Nanobody binding to a bacterial methylated-DNA--[protein]-cysteine S-methyltransferase

A largely helical site that mixes aromatic, polar and charged side chains poses a chemical problem: a binder must cover the greasy surface without stranding groups that need water or a hydrogen bond. Here the site belongs to a bacterial methylated-DNA--[protein]-cysteine S-methyltransferase, a DNA repair protein, and the binder is a 112-residue nanobody. All structures and binding changes below come from computation, and none has been observed experimentally.

Target sequence: MRLTASAHGLMRAEFCDEPREADGECIETKLLQQARKELTEYYAGLRTHFEIPLDLRGTEFQLEVWRELQLIPFGTTTTYGEIAKRLMIDNGARAVGVANGMNPVAVVVPCHRVVGQKNQITGYAGGIDRKTWLLKHECSTLV

Starting nanobody: EVQLVESGGGLVQAGGSLRLSCVASGITVSTASLAWYRQPPGNERDWVATINPYQIVYADSVKGRFTVSRDNAKNTLYLQMNSLEPEDTATYYCWDHFNRIWGQGTLVTVSS

In silico complex, binder last:
């Protein structure tokens, strides 16, 4: 994964396997080290909760959606409609889905835990196969 | 039925190299979530490395010295161990995370 951090927290986590451009090594190296450690532990099935601070930037609506995503427990799912209901937005499932897809910090902000009605996997920025894998990984970790 | 069979363990001198194999049946290695663990004498199993279609991750204690790879045609997982130290002495196990299945293990002894 490609990681980008500020002095305040992790800003991006992307599924590309491209060469990383170093963040400001003197200031943000510790944040990137923590993020890499926690993601390593997550993929190993040794971590269910992230402690790395985040520096999320977006519209007010995007930030509200991304905060709701962070409340979804490891190994569980919710629906786009349920999030819209919590945000008190009538018929807001589509708008939530758009904001969910624009999540800058994959895995750590768990947009993969949002599914359609009857647990249908209908989309994911990293691809549907990857979303299916992440959900199976989390279920397998808890058992 | 899922089965994992490790091999390639043995006695090696410190600084040496060894390659472990884990032959899988009942699963497809290319799509699985597989890991290497090791159990030092008298201790609990420790995580060594994990490989899945999207990520390869290593414990800090082995990073840079150990390499995990797959041969999809042989349905086999490998652990290449270089720059071996006496602290690497353990029984090494292959683990299938999705089916929660262990192999039987292969003993690696690193002499000083």
């Amino acid at each position: 994964m490609r990681l980008t951090a500020s002095a305040h927290g992790l800003m991006r986590a992307e599924f590309c396997d491209e060469p990383r451009e170093a963040d400001g090594e003197c200031i943000e190296t510790k944040l990137l080290q923590q993020a890499r450690k926690e993601l390593t532990e997550y993929y190993a099935g040794l971590r269910t909760h992230f402690e790395i601070p985040l520096d999320l930037r977006g519209t007010e609506f995007q930030l509200e959606v991304w905060r709701e995503l962070q409340l979804i427990p490891f190994g569980t799912t919710t629906t786009y409609g349920e999030i819209a209901k919590r945000l008190m937005i009538d018929n807001g499932a589509r708008a939530v889905g758009v904001a969910n897809g624009m999540n800058p910090v994959a895995v750590v902000v768990p947009c993969h835990r949002v599914v359609g009605q009857k647990n249908q996997i209908t989309g994911y920025a990293g691809g549907i196969d990857r979303k299916t894998w992440l959900l199976k990984h989390e279920c397998s970790t808890l058992v | 039925e899922v089965q994992l069979v490790e091999s390639g363990g043995g006695l090696v001198q410190a600084g040496g190299s060894l390659r472990l194999s884990c032959v899988a049946s009942g699963i497809t290695v290319s799509t699985a979530s597989l890991a290497w663990y090791r159990q030092p004498p008298g201790n609990e199993r420790d995580w060594v490395a994990t490989i899945n279609p999207y990520q390869i991750v290593y414990a800090d204690s082995v990073k840079g010295r150990f390499t995990v790879s797959r041969d999809n045609a042989k349905n086999t997982l490998y652990l290449q161990m270089n720059s071996l130290e006496p602290e690497d002495t353990a029984t090494y196990y292959c683990w299938d995370h999705f089916n929660r299945i262990w192999g039987q293990g292969t003993l690696v002894t690193v002499s000083s």

Numbering runs sequentially along each chain, not by an antibody scheme. At the start, the nanobody's framework Trp47 rests on target Thr40, Ala44 and Leu46, and CDR2 meets Thr40, Tyr43, Arg130 and Trp133. CDR3 lies along the target's end, from Trp133 to Val143. Each round edits the nanobody and is compared with the template, the best design so far.

Round 1. Predicted affinity (p.Leu34Met/p.Tyr54Phe/p.Val57Leu/p.His97Leu): a steep decline from the template. The variant has no reliable placement on the target. In the template, CDR1's Leu34 makes no lasting contact, while CDR2's Tyr54 and Val57 touch target Arg130, Trp133 and Thr40. CDR3's His97 hydrogen-bonds to target Thr141 and the His137 backbone. A leucine side chain cannot make these bonds, a plausible cost, although no edit is isolated.

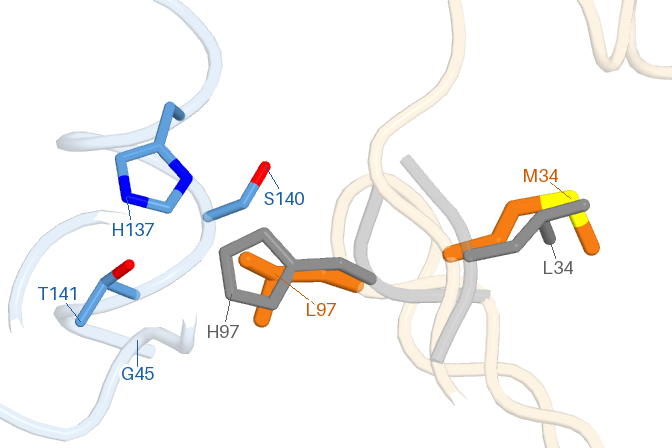
The p.His97Leu and p.Leu34Met edits with target His137, Ser140 and Thr141, showing old side chains in gray, new ones in orange and target residues in blue. Throughout, dashed lines are the polar contacts of just the one model drawn; the text goes by what most predictions agree on, which may be fewer bonds.

Round 2. Carrying p.Ser33Gly/p.Phe98Gly, the modelled complex appears far less stable than the template, and its geometry is uncertain. Ser33 in CDR1 only grazes target Trp133, but Phe98 in CDR3 lies against Trp133 and Lys136. Glycines remove that ring and add backbone flexibility, either of which could matter.

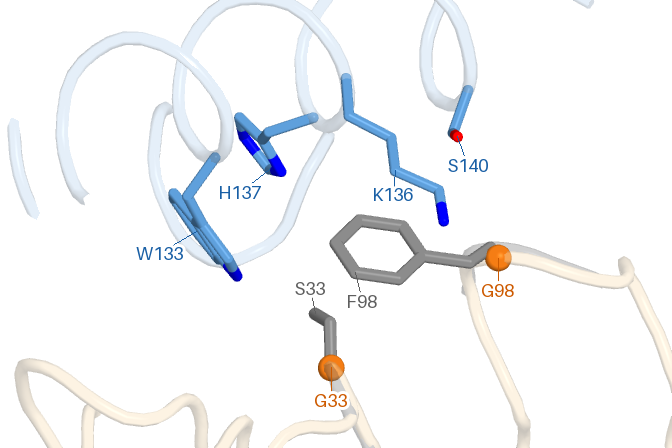
The p.Phe98Gly and p.Ser33Gly edits, laid onto the earlier pose, with target Trp133, Lys136 and His137.

Round 3. With p.Pro53Leu, the binder is expected to bind much less tightly. No dependable arrangement emerges. Pro53 in CDR2 hardly reaches target Trp133, so its contacts do not explain the loss. Proline restricts the backbone and may help shape this version of the loop.

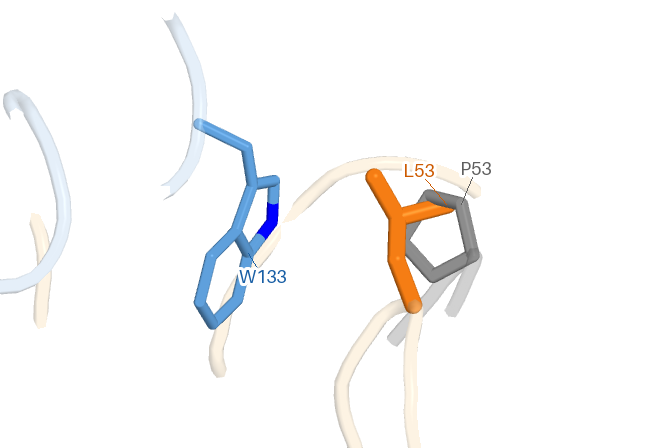
The p.Pro53Leu edit beside target Trp133.

Round 4. Predicted affinity (p.Val57Leu): a large improvement over the template. Val57 in CDR2 touches only target Thr40, whereas the longer leucine also reaches Tyr43, probably burying more nonpolar surface. Nanobody His97 gains a hydrogen bond to target His137 as well. Leu57 is carried forward, even though it was part of the losing combination in round 1.

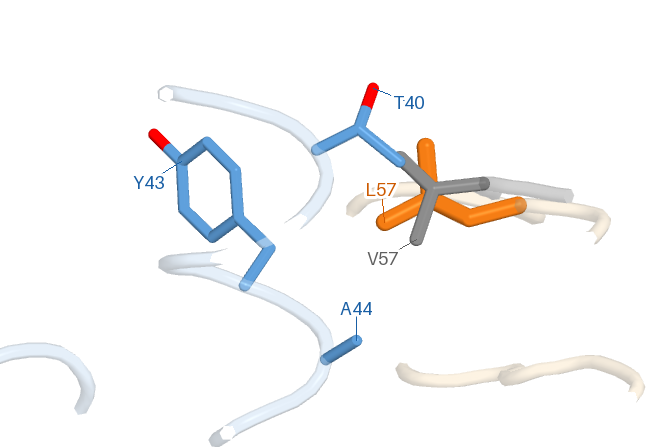
The p.Val57Leu edit with target Thr40, Tyr43 and Ala44.

Round 5. Carrying p.Pro53Leu/p.Tyr54Phe/p.Gln55Leu/p.His97Lys, the modelled complex appears more stable than the template. The nanobody shifts, and its Trp47 leaves the target. Leu53 now rests on target Arg130 and Trp133. Phe54, free of tyrosine's hydroxyl, keeps those same partners and adds Phe15, Tyr43 and Leu134. Leu55 touches Thr40 as well as Tyr43, glutamine's only partner. A greasier CDR2 seems to suit this aromatic patch.

In CDR3, flexible Lys97 keeps histidine's hydrogen bonds to target Thr141, His137 and the His137 backbone, and adds one to Ser140. Nanobody Asn52 gains a bond to the Tyr43 backbone, and the backbone of nanobody Ala32 gains one to Trp133. The edits share the credit and all enter the template, including Leu53, which loses badly on its own in round 3.

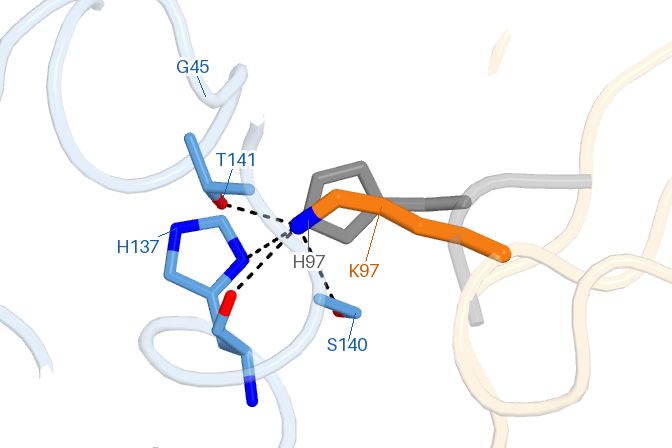
The p.His97Lys edit with target His137, Ser140 and Thr141.

Round 6. With p.Thr31Arg/p.Leu55Tyr/p.Lys97Tyr/p.Phe98Met, the binder is expected to bind far more weakly, and it finds no convincing position. CDR1's Thr31 is marginal to the interface, but Leu55 covers target Thr40 and Tyr43, Lys97 supplies hydrogen bonds, and Phe98 meets Trp133, Lys136 and His137. Tyrosines may be too bulky and methionine a poor substitute for a flat ring, but the effects cannot be separated.

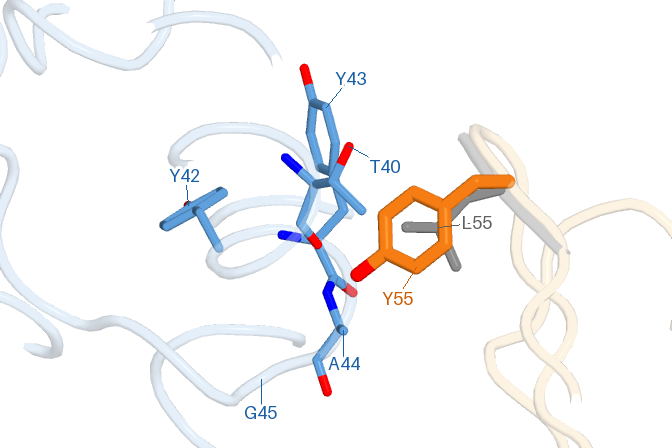
The p.Leu55Tyr edit, laid onto the earlier pose, with target Thr40, Tyr43 and Ala44.

Round 7. Predicted affinity (p.Thr31Asp/p.Ser33Phe): an improvement over the template. Asp31, like the threonine, only brushes target Trp133. Ser33 does little more, but Phe33 spans Ala44, Trp133 and His137, linking the site's two helices. The ring is the likelier contributor, though the edits come as a pair. Both are kept.

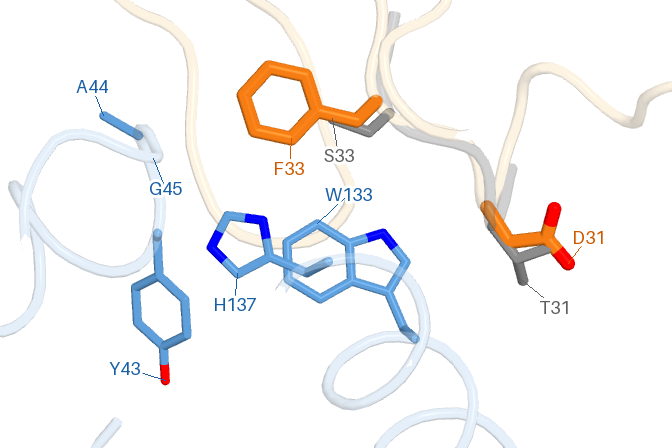
The p.Ser33Phe and p.Thr31Asp edits with target Ala44, Trp133 and His137.

Round 8. Carrying p.Leu53Pro/p.Leu57Ile/p.Lys97Ala/p.Phe98Tyr, the modelled complex appears much less stable than the template. Its contacts cannot be read with confidence. In the template, Leu53 touches target Trp133, and Leu57 now only skims Thr40 and Ala44. Alanine removes the amine of Lys97, and tyrosine adds a hydroxyl where Phe98 meets the target. Lost hydrogen bonds are one possible cause among several.

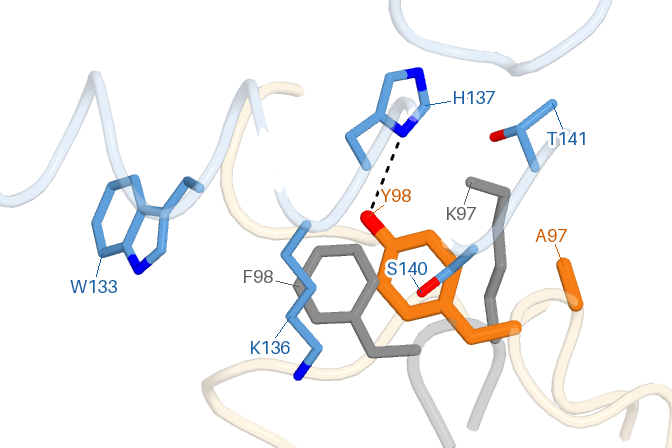
The p.Phe98Tyr and p.Lys97Ala edits with target Trp133, Lys136, His137, Ser140 and Thr141.

Round 9. With p.Phe33Ser/p.Leu53Pro/p.Leu55Gln/p.Lys97Tyr, the binder is expected to bind much less tightly, with no settled orientation. The reversions give up the nonpolar side chains that cover target Thr40, Tyr43, Ala44 and Trp133. Tyrosine also replaces the lysine that bonds to His137, Ser140 and Thr141, so both kinds of interaction probably suffer.

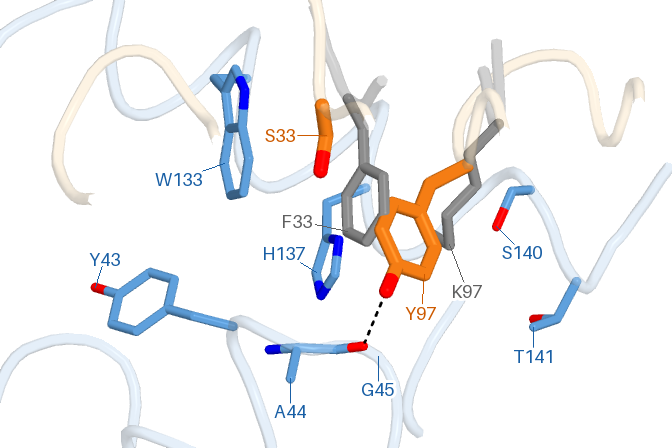
The p.Lys97Tyr and p.Phe33Ser edits with target Ala44, Trp133, His137, Ser140 and Thr141.

Round 10. Predicted affinity (p.Phe33Thr): a large decline from the template. Threonine hydrogen-bonds to target Trp133 but gives up the ring's packing against Ala44, Trp133 and His137. Nanobody Phe54 also loses target Arg130, and Lys97 loses its bonds to Ser140 and the His137 backbone. This single edit suggests that Phe33 helps seat the other loops.

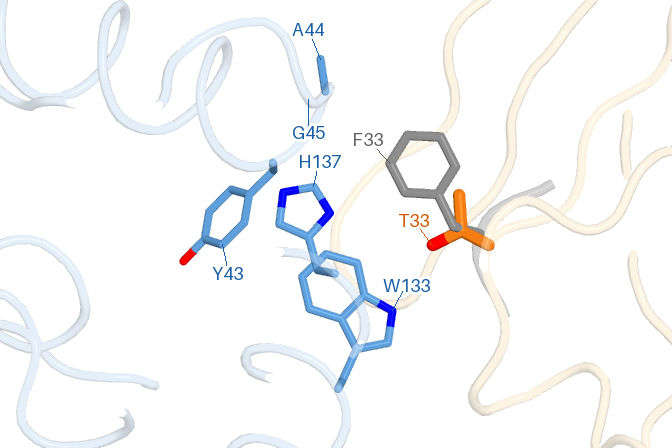
The p.Phe33Thr edit with target Ala44, Trp133 and His137.

Round 11. Carrying p.Phe33Asn, the modelled complex appears less stable than the template. Asparagine stays against target Trp133 but misses Ala44 and His137. Nanobody Lys97 loses its bonds to His137 and Ser140, while Arg100 in CDR3 gains one to the Ser140 backbone. That may soften the loss relative to threonine, but neither small polar residue replaces the ring.

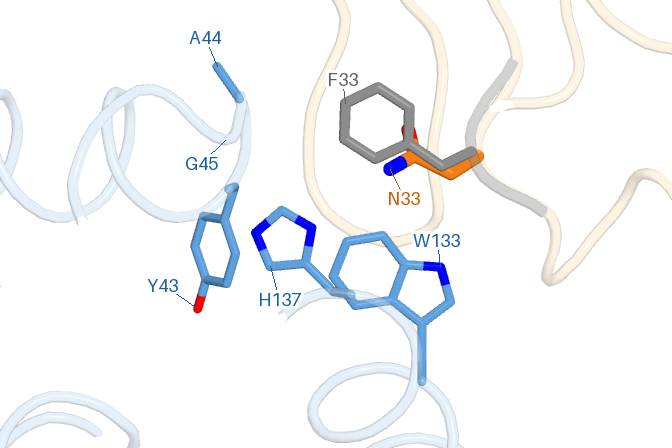
The p.Phe33Asn edit with target Ala44, Trp133 and His137.

Round 12. With p.Asp31Leu/p.Phe54Ser/p.Leu55Phe/p.Arg100Tyr, the binder is expected to bind far less tightly. It moves on the target, bringing Leu31 against Asp129 and Phe55 against Ala22 and Leu39 as well as Thr40 and Tyr43. Ser54 hydrogen-bonds to Tyr43 and, backbone to backbone, to Arg20, but abandons Phe15, Arg130 and Trp133. Tyr100 is peripheral, like the arginine. Nanobody Phe33 loses target Ala44 and His137, and the new contacts apparently fail to repay the old.

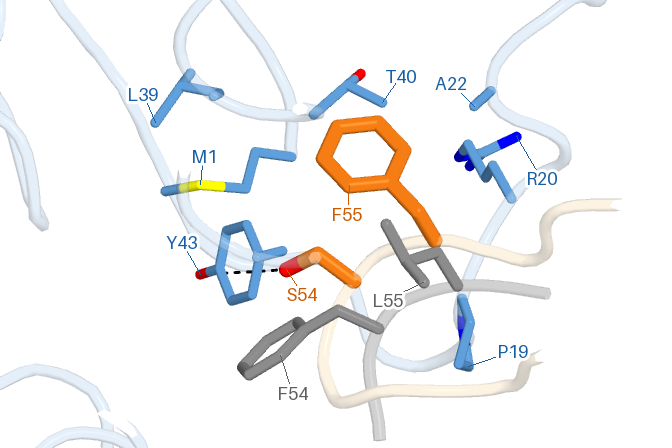
The p.Phe54Ser and p.Leu55Phe edits with target Arg20, Ala22, Leu39, Thr40 and Tyr43.

Round 13. Predicted affinity (p.Phe33Trp/p.Leu53Met/p.Leu55Phe/p.Arg100Lys): a sharp decline from the template. No trustworthy binding mode is found. Phe33, Leu53 and Leu55 already lie against the target, and their replacements are bulkier or longer, while Arg100 has only fleeting contacts. Crowding is a reasonable guess, since the interface stays just as nonpolar.

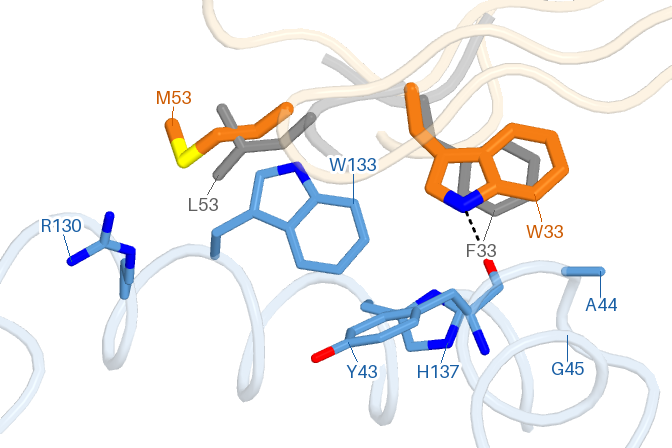
The p.Phe33Trp and p.Leu53Met edits with target Ala44, Arg130, Trp133 and His137.

Round 14. Carrying p.Leu53Thr/p.Leu57Tyr/p.Phe98Tyr/p.Arg100Met, the modelled complex appears far less stable than the template. Tyr57 gains a firmer hold on target Thr40, Ala44 and Leu46, and nanobody Trp47 and Thr50 join it on that side. However, Thr53 scarcely reaches Trp133, Met100 has no lasting partner, and Phe54 loses Phe15 and Arg130. Tyr98 keeps Lys136 but trades packing against Trp133 and His137 for a hydrogen bond to Trp133. Contact at the edge seems a poor exchange for contact at the centre.

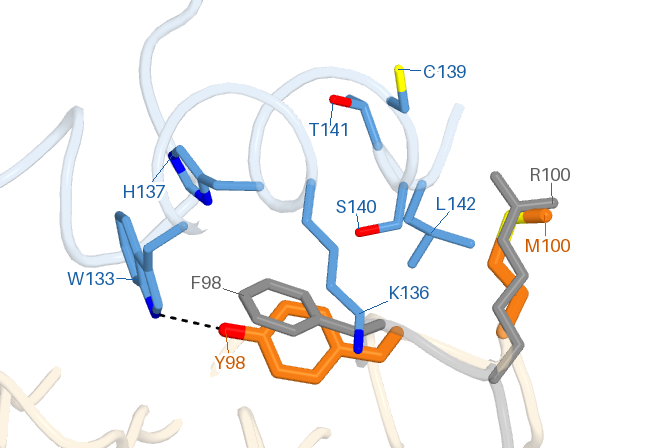
The p.Phe98Tyr and p.Arg100Met edits with target Trp133, Lys136, His137, Ser140 and Leu142.

Round 15. With p.Phe54Tyr/p.Leu55Arg, the binder is expected to bind much more weakly. Tyr54 retains target Tyr43 and Trp133 but loses Phe15 and Arg130. Arg55 stays on Thr40 and Tyr43 and hydrogen-bonds to Thr40, but loses Ala44. Both edits bring polar groups to a largely nonpolar patch, where shedding water may cost more than the new bond returns.

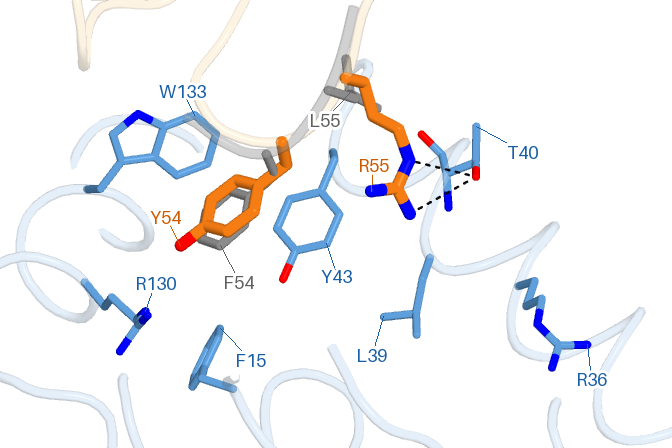
The p.Phe54Tyr and p.Leu55Arg edits with target Phe15, Thr40, Tyr43, Arg130 and Trp133.

Round 16. Predicted affinity (p.Ala32Ser/p.Phe54Leu): a large decline from the template. In CDR1, Ser32 bonds through its backbone to target Trp133, which Ala32 only grazes in the template. Leu54 keeps Phe15, Tyr43 and Trp133 but loses Arg130. These modest changes hardly explain so large a drop. A flat ring may fill the space better than leucine, but the serine could also be responsible.

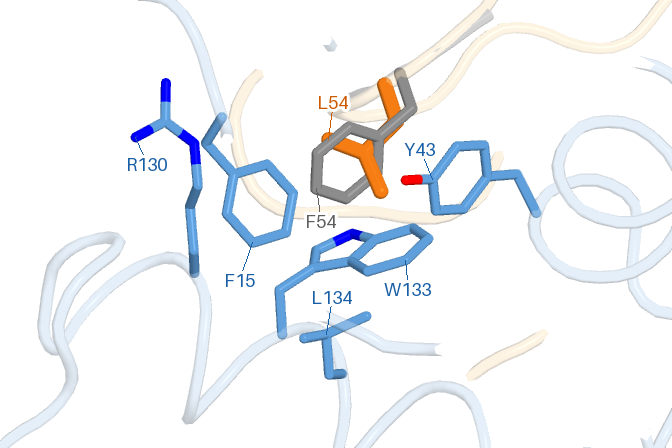
The p.Phe54Leu edit with target Phe15, Tyr43, Arg130 and Trp133.

Round 17. Carrying p.Phe33Ser/p.Lys97His, the modelled complex appears much less stable than the template. Ser33 makes only glancing contact with target Trp133 and none with Ala44 or His137. His97 touches Ser140 but forms none of lysine's hydrogen bonds. Histidine does make such bonds in the starting design, so its reach probably depends on how the surrounding loops sit.

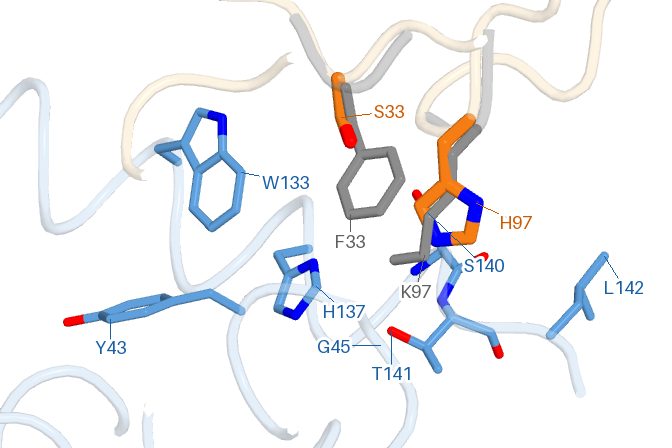
The p.Lys97His and p.Phe33Ser edits with target Trp133, His137, Ser140 and Thr141.

Round 18. With p.Leu53Val/p.Phe54Tyr/p.Lys97Tyr/p.Arg100Asn, the binder is expected to bind far less tightly, and its placement is unresolved. Valine shortens a side chain that rests on target Trp133, Tyr54 restores a hydroxyl near the aromatic patch, and Tyr97 removes lysine's amine. Arg100 has little contact to lose. No single cause can be assigned.

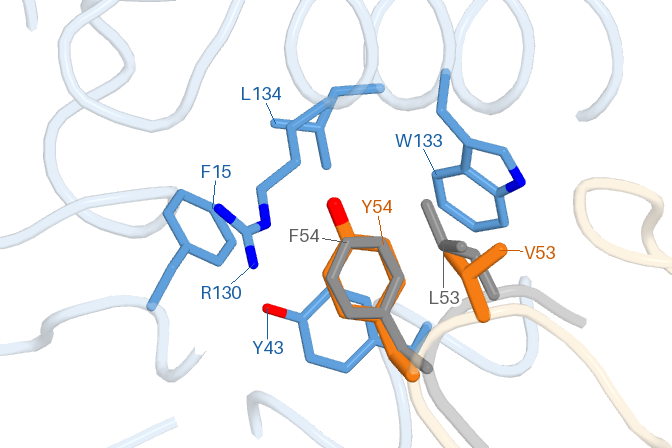
The p.Phe54Tyr and p.Leu53Val edits with target Phe15, Tyr43, Arg130 and Trp133.

The best design is the template from round 7, carrying p.Thr31Asp/p.Ser33Phe/p.Pro53Leu/p.Tyr54Phe/p.Gln55Leu/p.Val57Leu/p.His97Lys. It is predicted to bind far more tightly than the starting nanobody, with a confidently modelled interface.

Final nanobody: EVQLVESGGGLVQAGGSLRLSCVASGITVSDAFLAWYRQPPGNERDWVATINLFLILYADSVKGRFTVSRDNAKNTLYLQMNSLEPEDTATYYCWDKFNRIWGQGTLVTVSS

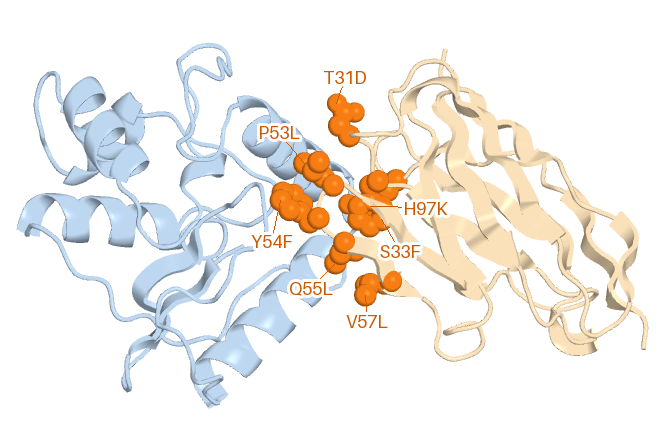
The whole final complex, with the target in pale blue, the nanobody in pale orange and side chains that differ from the start as orange spheres.

The predictions favor a binder that surrounds target Trp133 with nonpolar side chains. Nanobody Phe33 bridges it to Ala44 and His137, Phe54 links it to Phe15, Tyr43 and Arg130, Phe98 meets it alongside Lys136 and His137, and Leu53 adds cover. The ring at position 33 has the most direct support from single edits. Against target Thr40, Tyr43 and Ala44, leucine is favored at positions 55 and 57, although Leu57 ends up at the margin. Polar groups are favored where they have partners: Asn52 at the target's Tyr43 backbone, and a long, flexible donor, Lys97, at His137, Ser140 and Thr141.

The predictions disfavor small polar residues at position 33. With less certainty, because the edits come in groups, they also argue against bulkier rings at 33 and 55, polar groups at 54 and 55, and replacing Lys97 or Phe98. Above all, they disfavor trading packing around target Trp133 for an isolated hydrogen bond or for more contact at the rim.